# Computed redesign of an antibody Fv against ribosomal protein S5

The binder covered a mostly greasy surface where the end of a target helix and the loop after it sit beside a strand running into a second loop. The target was 30S ribosomal protein S5 from Paracoccus, possibly a single domain of it, and the binder was an antibody Fv. Every structure here, and every effect on binding, was computed by a structure prediction model judging the modelled interface; nothing was measured.

Target sequence: MTGIPDFTISKLTVIDGQPNTRGNRLLASFNLNMPITAVTGCVLIEKAEGIVAAYGPTGKTPGGHKASANITDPVLARAVTRRAAVIYGAFTGREMSDE

Starting design: VH: QVQLVQSGAEVRKPGASVKVSCKASGDTLRNVIISWVRQAPGQGLEWMGGIFPVYAATNYAQAFQGRVTITANESTSTAYMELSSLRSEDTAIYYCARFDVSQRYFDYWGAGTLVTVSS VL: DIQMTQSPSTLSASIGDRVTITCRASEGISDDLAWYQQKPGKAPKLLIYKASTLHSGAPSRFSGSGSGTDFTLTISSLQPDDFATYYCQQRYSSPPTFGGGTKLEIK

Backbone model:
């Protein structure tokens, strides 16, 4: 590890949704676990042209405003994406790229 | 040589739950998906879902979403399938099968567990 | 979901016959198809994967062919042990789906 926290992915659930109007498709949901935090409801998204990215959950505050968790370190974000894509591919046979 | 040993036959009433086990002998659950496929009397094969135990990752058939829970214990090389809210239509033989990740076929199967749902 | 259609649903044949069973996918699945044999009261056994690759332990009288949507399982000379039900299964996309089966009976 090169200065990013250790993490695990758990409870990845394949969804394989239909593309939305922007061509983005929900592939899976999962939990992201790190030593100091656990983030439920992360998603693996296939963007147009087959590039995938992992994102944290979105939701609403009690007042109805958007809430989200973001993975701001790009090295961590890419590592999470790659591991989620490997797990997703094990079920689906798809080889996915984050680039 | 891999063997998948399943728990014994079960009888349940409608509305109950059943949990079937599948133990892999001669191998571990590392790097494999354990899937559950059922077969009602006189019917074909119906995939229910699977688990990738290393990650506790699951994929469920839409028809069973919300009623089926698939879990695994890596240290005992055992996978479990629990089906809730049982109906008479759930009477079937429930197979576990090892899903080869690279070739995507079921290379080893358990002998099956008969689950009978009757009043 | 990709639907797999097998034909015929039942086939009567004699020992020594050459038998052909077909499987059609509702959309293209490349060569991502497997064939299984199931005897009454037993779990399925893998015979063929990748449409044409014989699984180790399967008798050489079994062969598979096809790609895209149309696939064939052939038994070159039926033996007594071959009377069973045969299923195709696609692995091209999730969920994996099975054909309805072909029961091969003694004539």
């Amino acid at each position: 590890m090169t200065g990013i926290p250790d993490f695990t992915i758990s409870k990845l659930t394949v969804i394989d949704g239909q593309p939305n109007t922007r061509g983005n498709r929900l592939l899976a949901s999962f939990n992201l676990n790190m030593p100091i935090t656990a983030v439920t409801g992360c998603v693996l998204i296939e963007k147009a042209e087959g590039i995938v990215a992992a994102y944290g959950p979105t939701g609403k505050t009690p007042g109805g405003h958007k809430a989200s968790a973001n993975i701001t370190d790009p090295v961590l974000a890419r590592a999470v994406t790659r591991r989620a894509a490997v797990i997703y591919g094990a079920f689906t046979g798809r080889e996915m790229s984050d680039e | 040589q891999v063997q998948l040993v399943q728990s014994g036959a079960e009888v349940r009433k409608p509305g109950a739950s059943v949990k079937v086990s599948c133990k892999a002998s001669g191998d571990t659950l590392r790097n494999v998906i354990i899937s559950w496929v059922r077969q009602a009397p006189g019917q074909g094969l119906e995939w229910m879902g699977g688990i990738f135990p290393v990650y506790a990752a699951t994929n469920y058939a839409q028809a069973f979403q919300g009623r089926v829970t698939i879990t695994a214990n890596e240290s005992t090389s055992t996978a479990y399938m629990e089906l809730s809210s049982l109906r008479s239509e759930d009477t079937a033989i429930y197979y576990c099968a090892r899903f080869d990740v690279s070739q995507r076929y079921f290379d080893y199967w358990g002998a099956g567990t008969l689950v009978t749902v009757s009043s | 979901d990709i639907q797999m259609t097998q034909s015929p649903s039942t086939l009567s044949a004699s020992i020594g016959d050459r038998v052909t069973i077909t499987c059609r996918a509702s959309e293209g699945i490349s060569d991502d198809l497997a064939w299984y044999q199931q005897k009454p009261g037993k779990a399925p056994k893998l015979l063929i994967y990748k449409a044409s690759t014989l699984h180790s332990g399967a008798p050489s009288r079994f062969s598979g062919s096809g790609s895209g949507t149309d696939f064939t399982l052939t038994i070159s000379s039926l033996q007594p042990d071959d009377f069973a039900t045969y299923y195709c299964q696609q692995r091209y996309s999730s969920p994996p789906t099975f054909g309805g089966g072909t029961k091969l009976e003694i004539k």

Residues are numbered sequentially along each chain, not by an antibody scheme. In the starting design, heavy-chain I33, F52 and V101 lay against target A90, and the first two also met F91. Heavy-chain Y55 rested on I87, A57 met L12 and F91, and N59 met V14 and F91. The backbone of heavy-chain T58 hydrogen-bonded with the backbones of L12 and V14, and the R104 side chain bonded to the backbone of F91. This design was the first reference.

## Heavy-chain F52Y/Y55L

Together, F52Y and Y55L in CDR-H2 were predicted to be strongly damaging, so the reference stayed. In it, heavy-chain F52 covered target A90 and F91, while Y55 covered I87. The model could not place the changed binder with confidence, so the new contacts are unknown. Y55L removed an aromatic ring and F52Y added a hydroxyl, but the pair does not show which mattered.

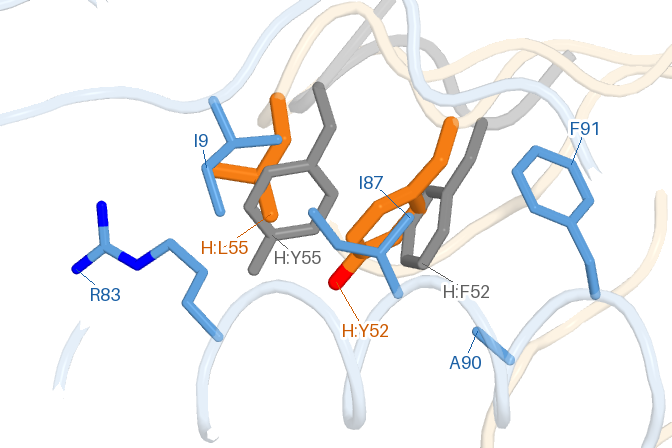
Close-up of heavy-chain Y55L and F52Y near target I87, A90 and F91, with the old side chains gray, the new ones orange and the target's residues blue. Throughout, dashed lines are the polar contacts of just the one model drawn; a bond that most other predictions lack is treated as absent in the text.

## Heavy-chain Y55N/A56E/T58V

This CDR-H2 triple was also predicted to be strongly damaging, and the reference was kept. Heavy-chain Y55 had rested on target I87, A56 had only grazed K11 and L12, and T58 had paired through its backbone with L12 and V14. No reliable placement came back for the new side chains. The contacts therefore cannot assign the loss to any one change.

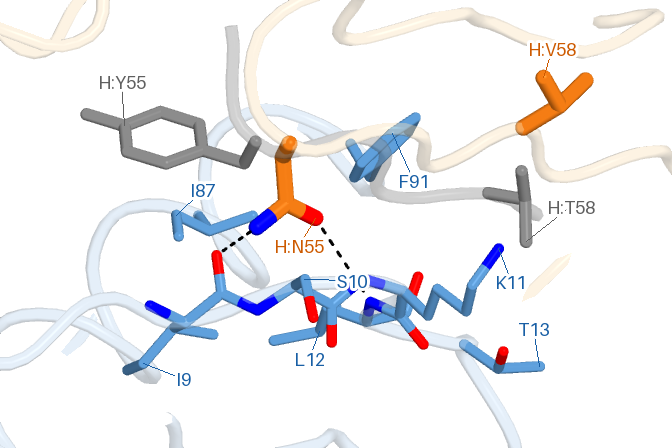
Close-up of heavy-chain Y55N and T58V near target K11, L12, T13, I87 and F91.

## Heavy-chain I51V/F52Y/T58A with light-chain Y92F

These four changes were predicted to be tolerated, scoring about level with the reference, which was not replaced. Heavy-chain Y52 still covered target A90 and F91, and V51 kept a slight contact with F91. Light-chain F92, in CDR-L3, stayed at the edge of T92. Heavy-chain A58 kept the backbone hydrogen bonds with L12 and V14, probably because those bonds do not use the side chain.

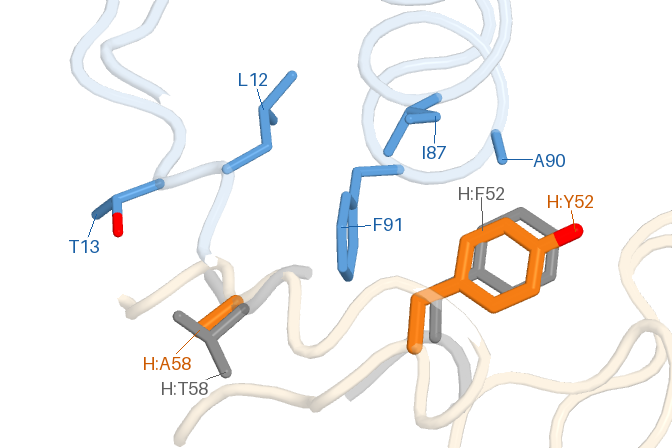
Close-up of heavy-chain T58A and F52Y near target L12, T13, I87, A90 and F91.

## Heavy-chain A56E with light-chain S94G

The pair was predicted to be advantageous and became the new reference. Heavy-chain A56 had made only slight contact with target K11; E56 lay against it, and the likely benefit is a negative side chain beside a positive one. In CDR-L3, light-chain G94 formed a backbone-to-backbone hydrogen bond with T92. Light-chain R91, itself unchanged, gained a side-chain hydrogen bond to the backbone of A90 and contacts with F91 and T92. The two changes were not separated.

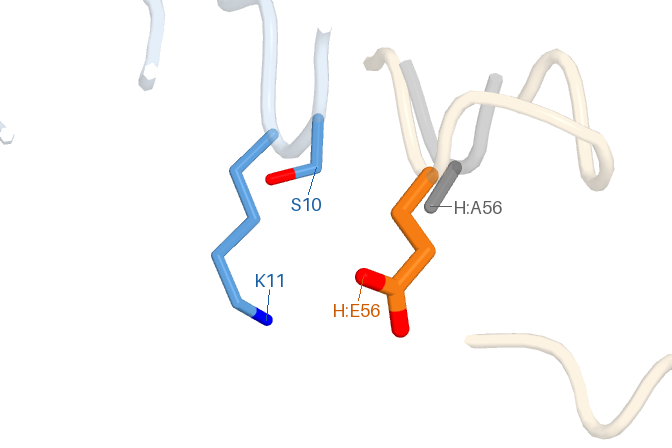
Close-up of heavy-chain A56E near target S10 and K11.

## Heavy-chain I33W/Y55V

I33W in CDR-H1 and Y55V in CDR-H2 were predicted to be strongly damaging together, and the reference held. Heavy-chain I33 had nestled against target A90 and F91; Y55 had covered I87 and paired through its backbone with K11. The model gave no trustworthy placement for either replacement. One possible reason is that tryptophan was too large for the space isoleucine had filled.

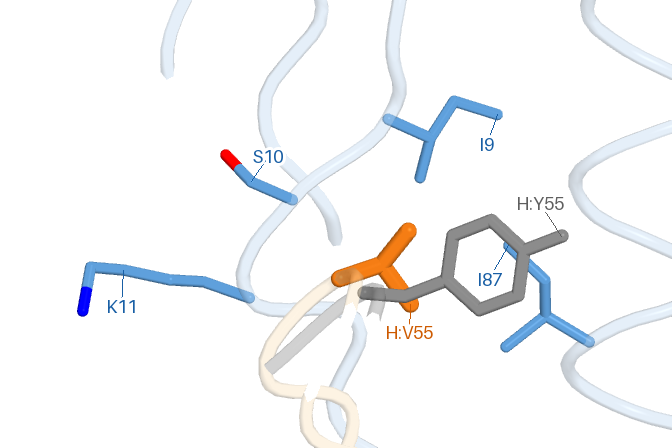
Close-up of heavy-chain Y55V near target K11 and I87, with the variant laid onto the earlier design's pose.

## Heavy-chain Y55Q/N59Y with light-chain R91L/G94L

This set was predicted to be strongly damaging and was not carried forward. In the reference, heavy-chain N59 touched target V14 and F91, and light-chain R91 bonded through its side chain to the backbones of A90 and F91. Light-chain G94 paired with the backbone of T92. The variant had no dependable pose. The added bulk of Y59 may have been hard to fit, though any of the four changes could have contributed.

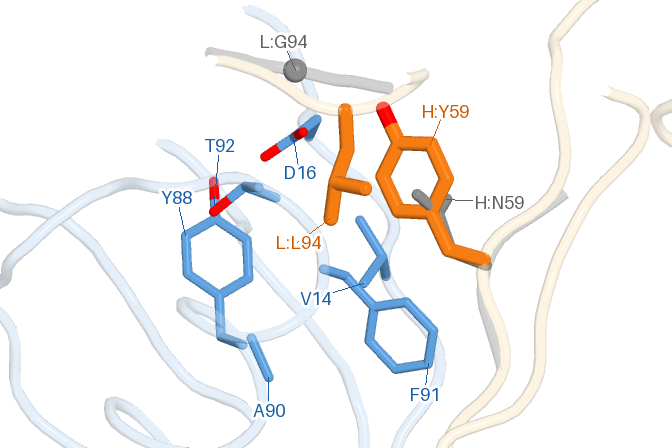
Close-up of heavy-chain N59Y and light-chain G94L near target V14, D16, A90, F91 and T92, with the variant laid onto the earlier design's pose.

## Heavy-chain E56Q/A57W/V101E

The three changes were predicted to be strongly damaging, leaving the reference in place. Heavy-chain E56 had faced target K11, A57 had fitted against L12 and F91, and V101 in CDR-H3 had touched A90. The model could not settle on a position for the variant. Tryptophan is far larger than alanine, so crowding at position 57 is a plausible cause, but not an isolated one.

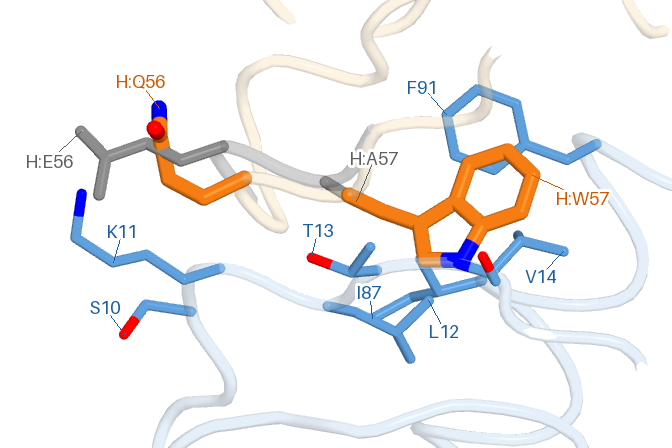
Close-up of heavy-chain A57W and E56Q near target K11, L12, V14, I87 and F91, with the variant laid onto the earlier design's pose.

## Heavy-chain A57F/T58Q/V101M

Here too the combination was predicted to be strongly damaging, and the reference remained. Heavy-chain A57 had sat against target L12 and F91, beside the backbone pairing of T58 with L12 and V14, while V101 had met A90. The new pose was too uncertain to read. As a tentative reason, phenylalanine would need more room than alanine at position 57.

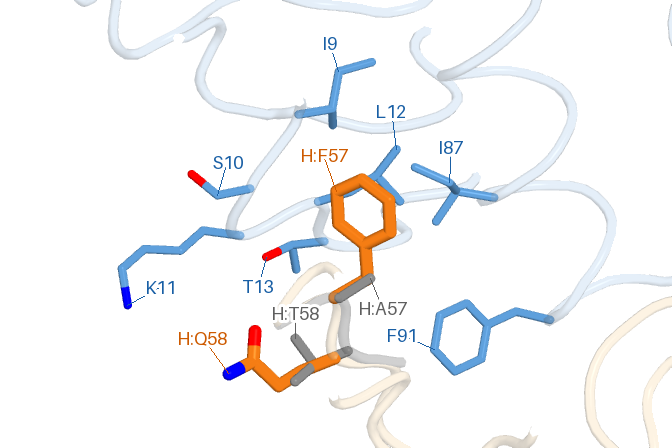
Close-up of heavy-chain A57F and T58Q near target K11, L12, T13, I87 and F91, with the variant laid onto the earlier design's pose.

## Heavy-chain G50E/F52R/E56T

These CDR-H2 changes were predicted to be strongly damaging together, so none was kept. Heavy-chain G50 had only brushed target F91, F52 had covered A90 and F91, and E56 had faced K11. No replacement could be located reliably. F52R put a positive charge where a nonpolar side chain had met nonpolar residues, a likely but unisolated handicap.

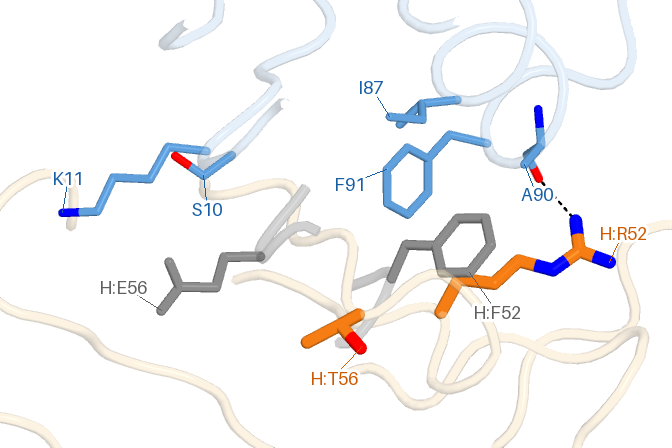
Close-up of heavy-chain F52R and E56T near target K11, I87, A90 and F91.

## Heavy-chain R104L with light-chain R91F/Y92N

This trio was predicted to be strongly damaging, and the reference stood. Light-chain R91 had bonded to the backbones of target A90 and F91 and lain against F91 and T92. Light-chain Y92 had skimmed T92 and G93, and heavy-chain R104 in CDR-H3 had only skimmed G93. With the variant's pose unresolved, the contacts do not say which replacement was responsible.

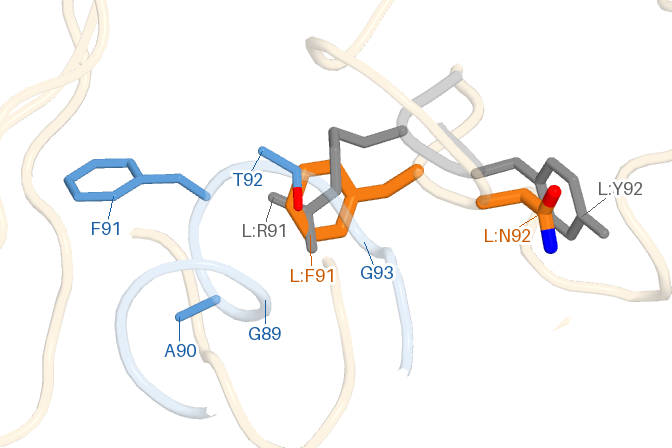
Close-up of light-chain R91F and Y92N near target A90, F91, T92 and G93.

## Heavy-chain T58V/N59S with light-chain P96W

The three changes were predicted to be advantageous and became the new reference. Heavy-chain V58 kept its backbone bonds with target L12 and V14 and reached T13; S59 still met V14 and F91. Light-chain P96 had no steady contact, whereas W96 lay against F91 and hydrogen-bonded through its side chain to the F91 backbone. That new aromatic contact may explain much of the gain. Contacts with K11 by heavy-chain Y55 and E56 were lost, but R104 now bonded through its side chain to the backbones of A90 and T92.

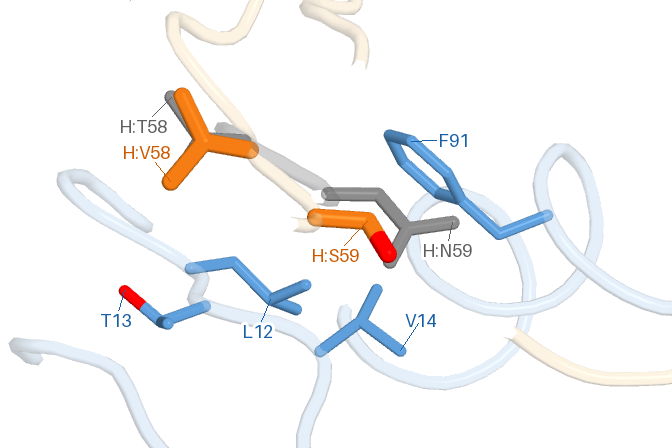
Close-up of heavy-chain T58V and N59S near target L12, T13, V14 and F91.

## Light-chain D32E/Y92R

D32E in CDR-L1 and Y92R in CDR-L3 were predicted to be strongly damaging, and the reference was retained. Light-chain Y92 had used its backbone to bond with target T92 and G93, and had lain against G93 and R94. R92 kept only slight contacts there, perhaps because it brought a positive charge toward R94. E32 lost the faint contact D32 had made with T92 and G93.

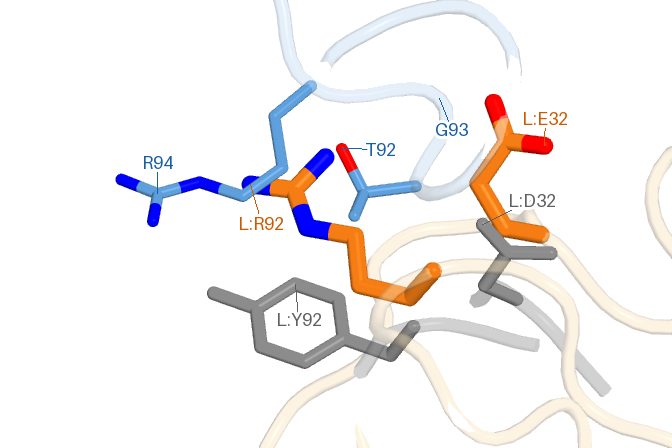
Close-up of light-chain Y92R and D32E near target T92, G93 and R94.

## Heavy-chain I33K with light-chain S93T

The pair was predicted to be strongly damaging and was dropped. Heavy-chain K33 still lay against target F91 and gained a side-chain hydrogen bond to its backbone, but contact with A90 disappeared. Heavy-chain V101 also left A90, and R104 lost its bonds to the backbones of A90 and T92. A charged side chain probably suited this nonpolar spot less well than isoleucine. Light-chain T93 made only a glancing contact with R94, much as S93 had.

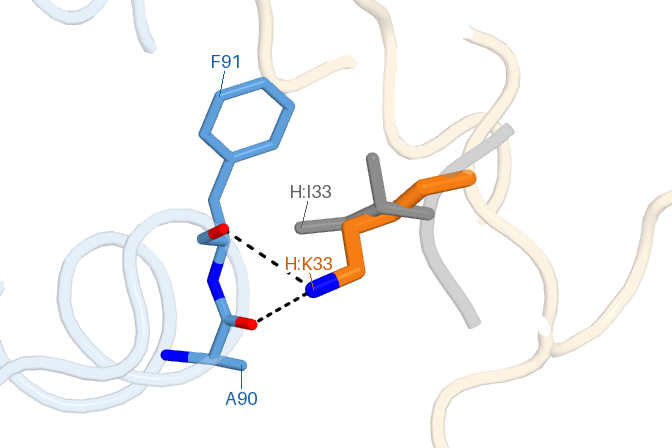
Close-up of heavy-chain I33K near target A90 and F91.

## Heavy-chain I33R with light-chain Y92R

Two new arginines were predicted to be strongly damaging, and the reference was unchanged. Heavy-chain R33 bonded to the backbone of target A90 and touched F91, yet heavy-chain R104 lost its bonds to A90 and T92. Light-chain W96 lost its hydrogen bond to F91. Light-chain R92 ended close to R94, where like charges would be expected to repel.

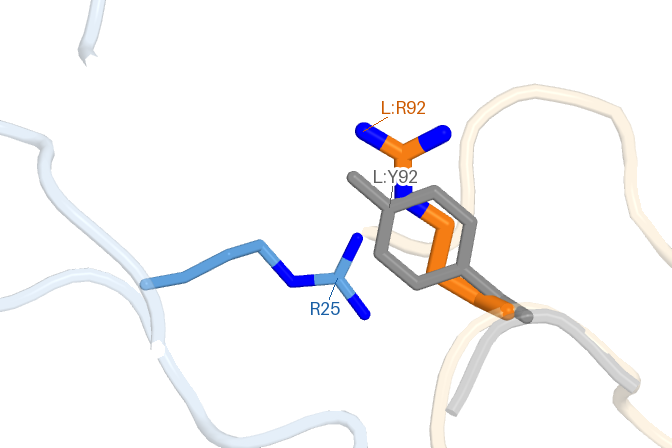
Close-up of light-chain Y92R near target R25, with the old binder laid onto the new pose.

## Heavy-chain F52T/S59W

This CDR-H2 pair was predicted to be strongly damaging, so the reference continued. Heavy-chain F52 had covered target A90 and F91, and S59 had fitted against V14 and F91. The model offered no secure placement for the replacements. Swapping small serine for bulky tryptophan may have caused crowding, though F52T could equally have contributed.

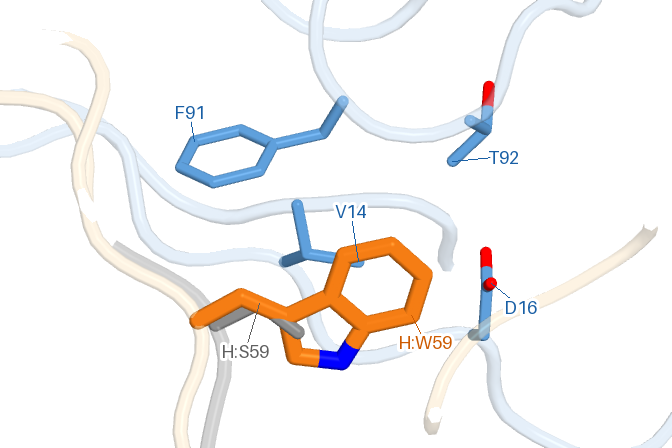
Close-up of heavy-chain S59W near target V14, D16, F91 and T92.

## Heavy-chain A57G/S59M/V101P

The triple was predicted to be strongly damaging and was not adopted. Heavy-chain M59 still touched target V14 and F91, and P101 still touched A90. G57, however, made only faint contact with L12 and F91, plausibly because glycine has no side chain to fill the space. Heavy-chain R104 lost its bond to T92, and light-chain Y92 lost its backbone bonds to T92 and G93.

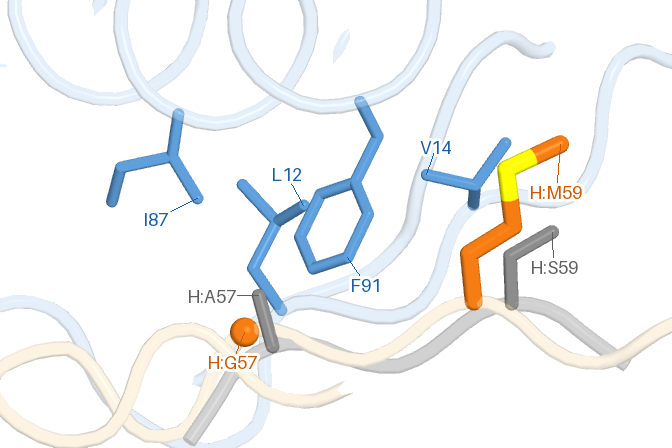
Close-up of heavy-chain S59M and A57G near target L12, V14, I87 and F91.

## Heavy-chain F52M/Y55N with light-chain D32Y/R91T

The four changes were predicted to be advantageous and replaced the reference. Heavy-chain M52 remained against target F91 but no longer covered A90. N55 gave up Y55's contact with I87 and paired through its backbone with K11, which E56 met again. Light-chain G94 gained a backbone pairing with F91, while Y32 and T91 made no steady contact. Some bonds to T92 were lost, so the contacts alone do not fully explain the improvement.

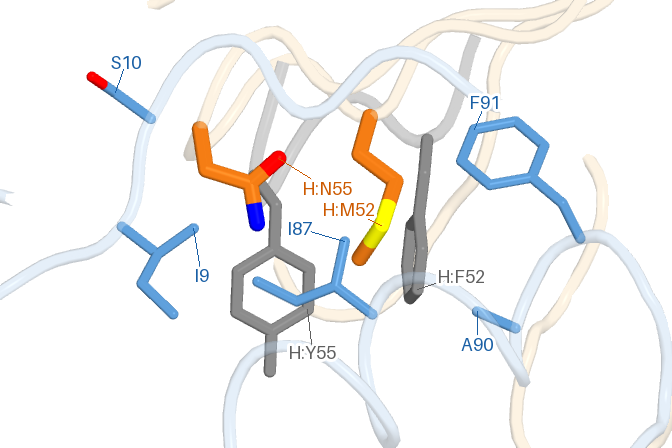
Close-up of heavy-chain Y55N and F52M near target S10, I87, A90 and F91.

## The overall best design

The last reference was the overall best, and its predicted binding was far better than that of the starting design.

Final design: VH: QVQLVQSGAEVRKPGASVKVSCKASGDTLRNVIISWVRQAPGQGLEWMGGIMPVNEAVSYAQAFQGRVTITANESTSTAYMELSSLRSEDTAIYYCARFDVSQRYFDYWGAGTLVTVSS VL: DIQMTQSPSTLSASIGDRVTITCRASEGISDYLAWYQQKPGKAPKLLIYKASTLHSGAPSRFSGSGSGTDFTLTISSLQPDDFATYYCQQTYSGPWTFGGGTKLEIK

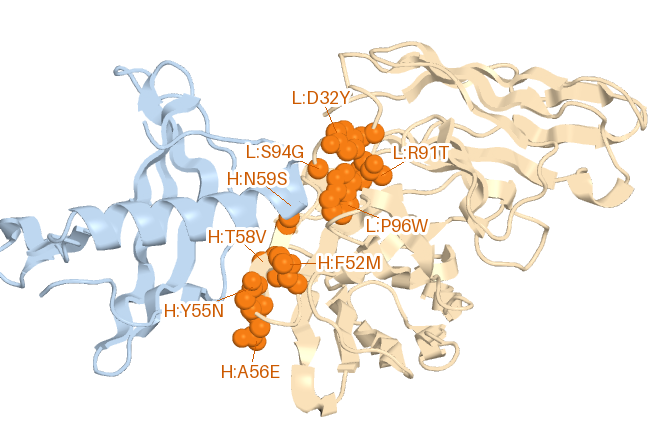
The whole final complex, with the target pale blue, the binder pale orange and the side chains that differ from the start shown as orange spheres.

## What this target wants from a binder

The predictions favor a snug, mostly nonpolar heavy-chain surface over target A90 and F91. Isoleucine served at position 33, while tryptophan, lysine and arginine appeared only in damaging sets. Position 52 accepted phenylalanine or methionine, and tyrosine was tolerated once; threonine and arginine fared badly in company. Valine is the safest choice at 101.

Size matters nearby. Alanine at 57 was never bettered by glycine, phenylalanine or tryptophan, and position 59 favored asparagine or serine over tyrosine, tryptophan or methionine. Position 58 holds L12 and V14 through its backbone, so alanine and valine could both work. Glutamate at 56 suits K11, and heavy-chain R104 is worth keeping for its bonds to the target's backbone.

On the light chain, the predictions favor tryptophan at 96 against F91, glycine at 94, and tyrosine or phenylalanine at 92. Arginine at 92, near the target's R94, is best avoided.

These lessons keep their doubt, because changes always came in groups. Heavy-chain Y55N, A56E and T58V failed together in the starting design, yet each later belonged to an advantageous set. A side chain's predicted value here depends on its neighbors as well as on the target.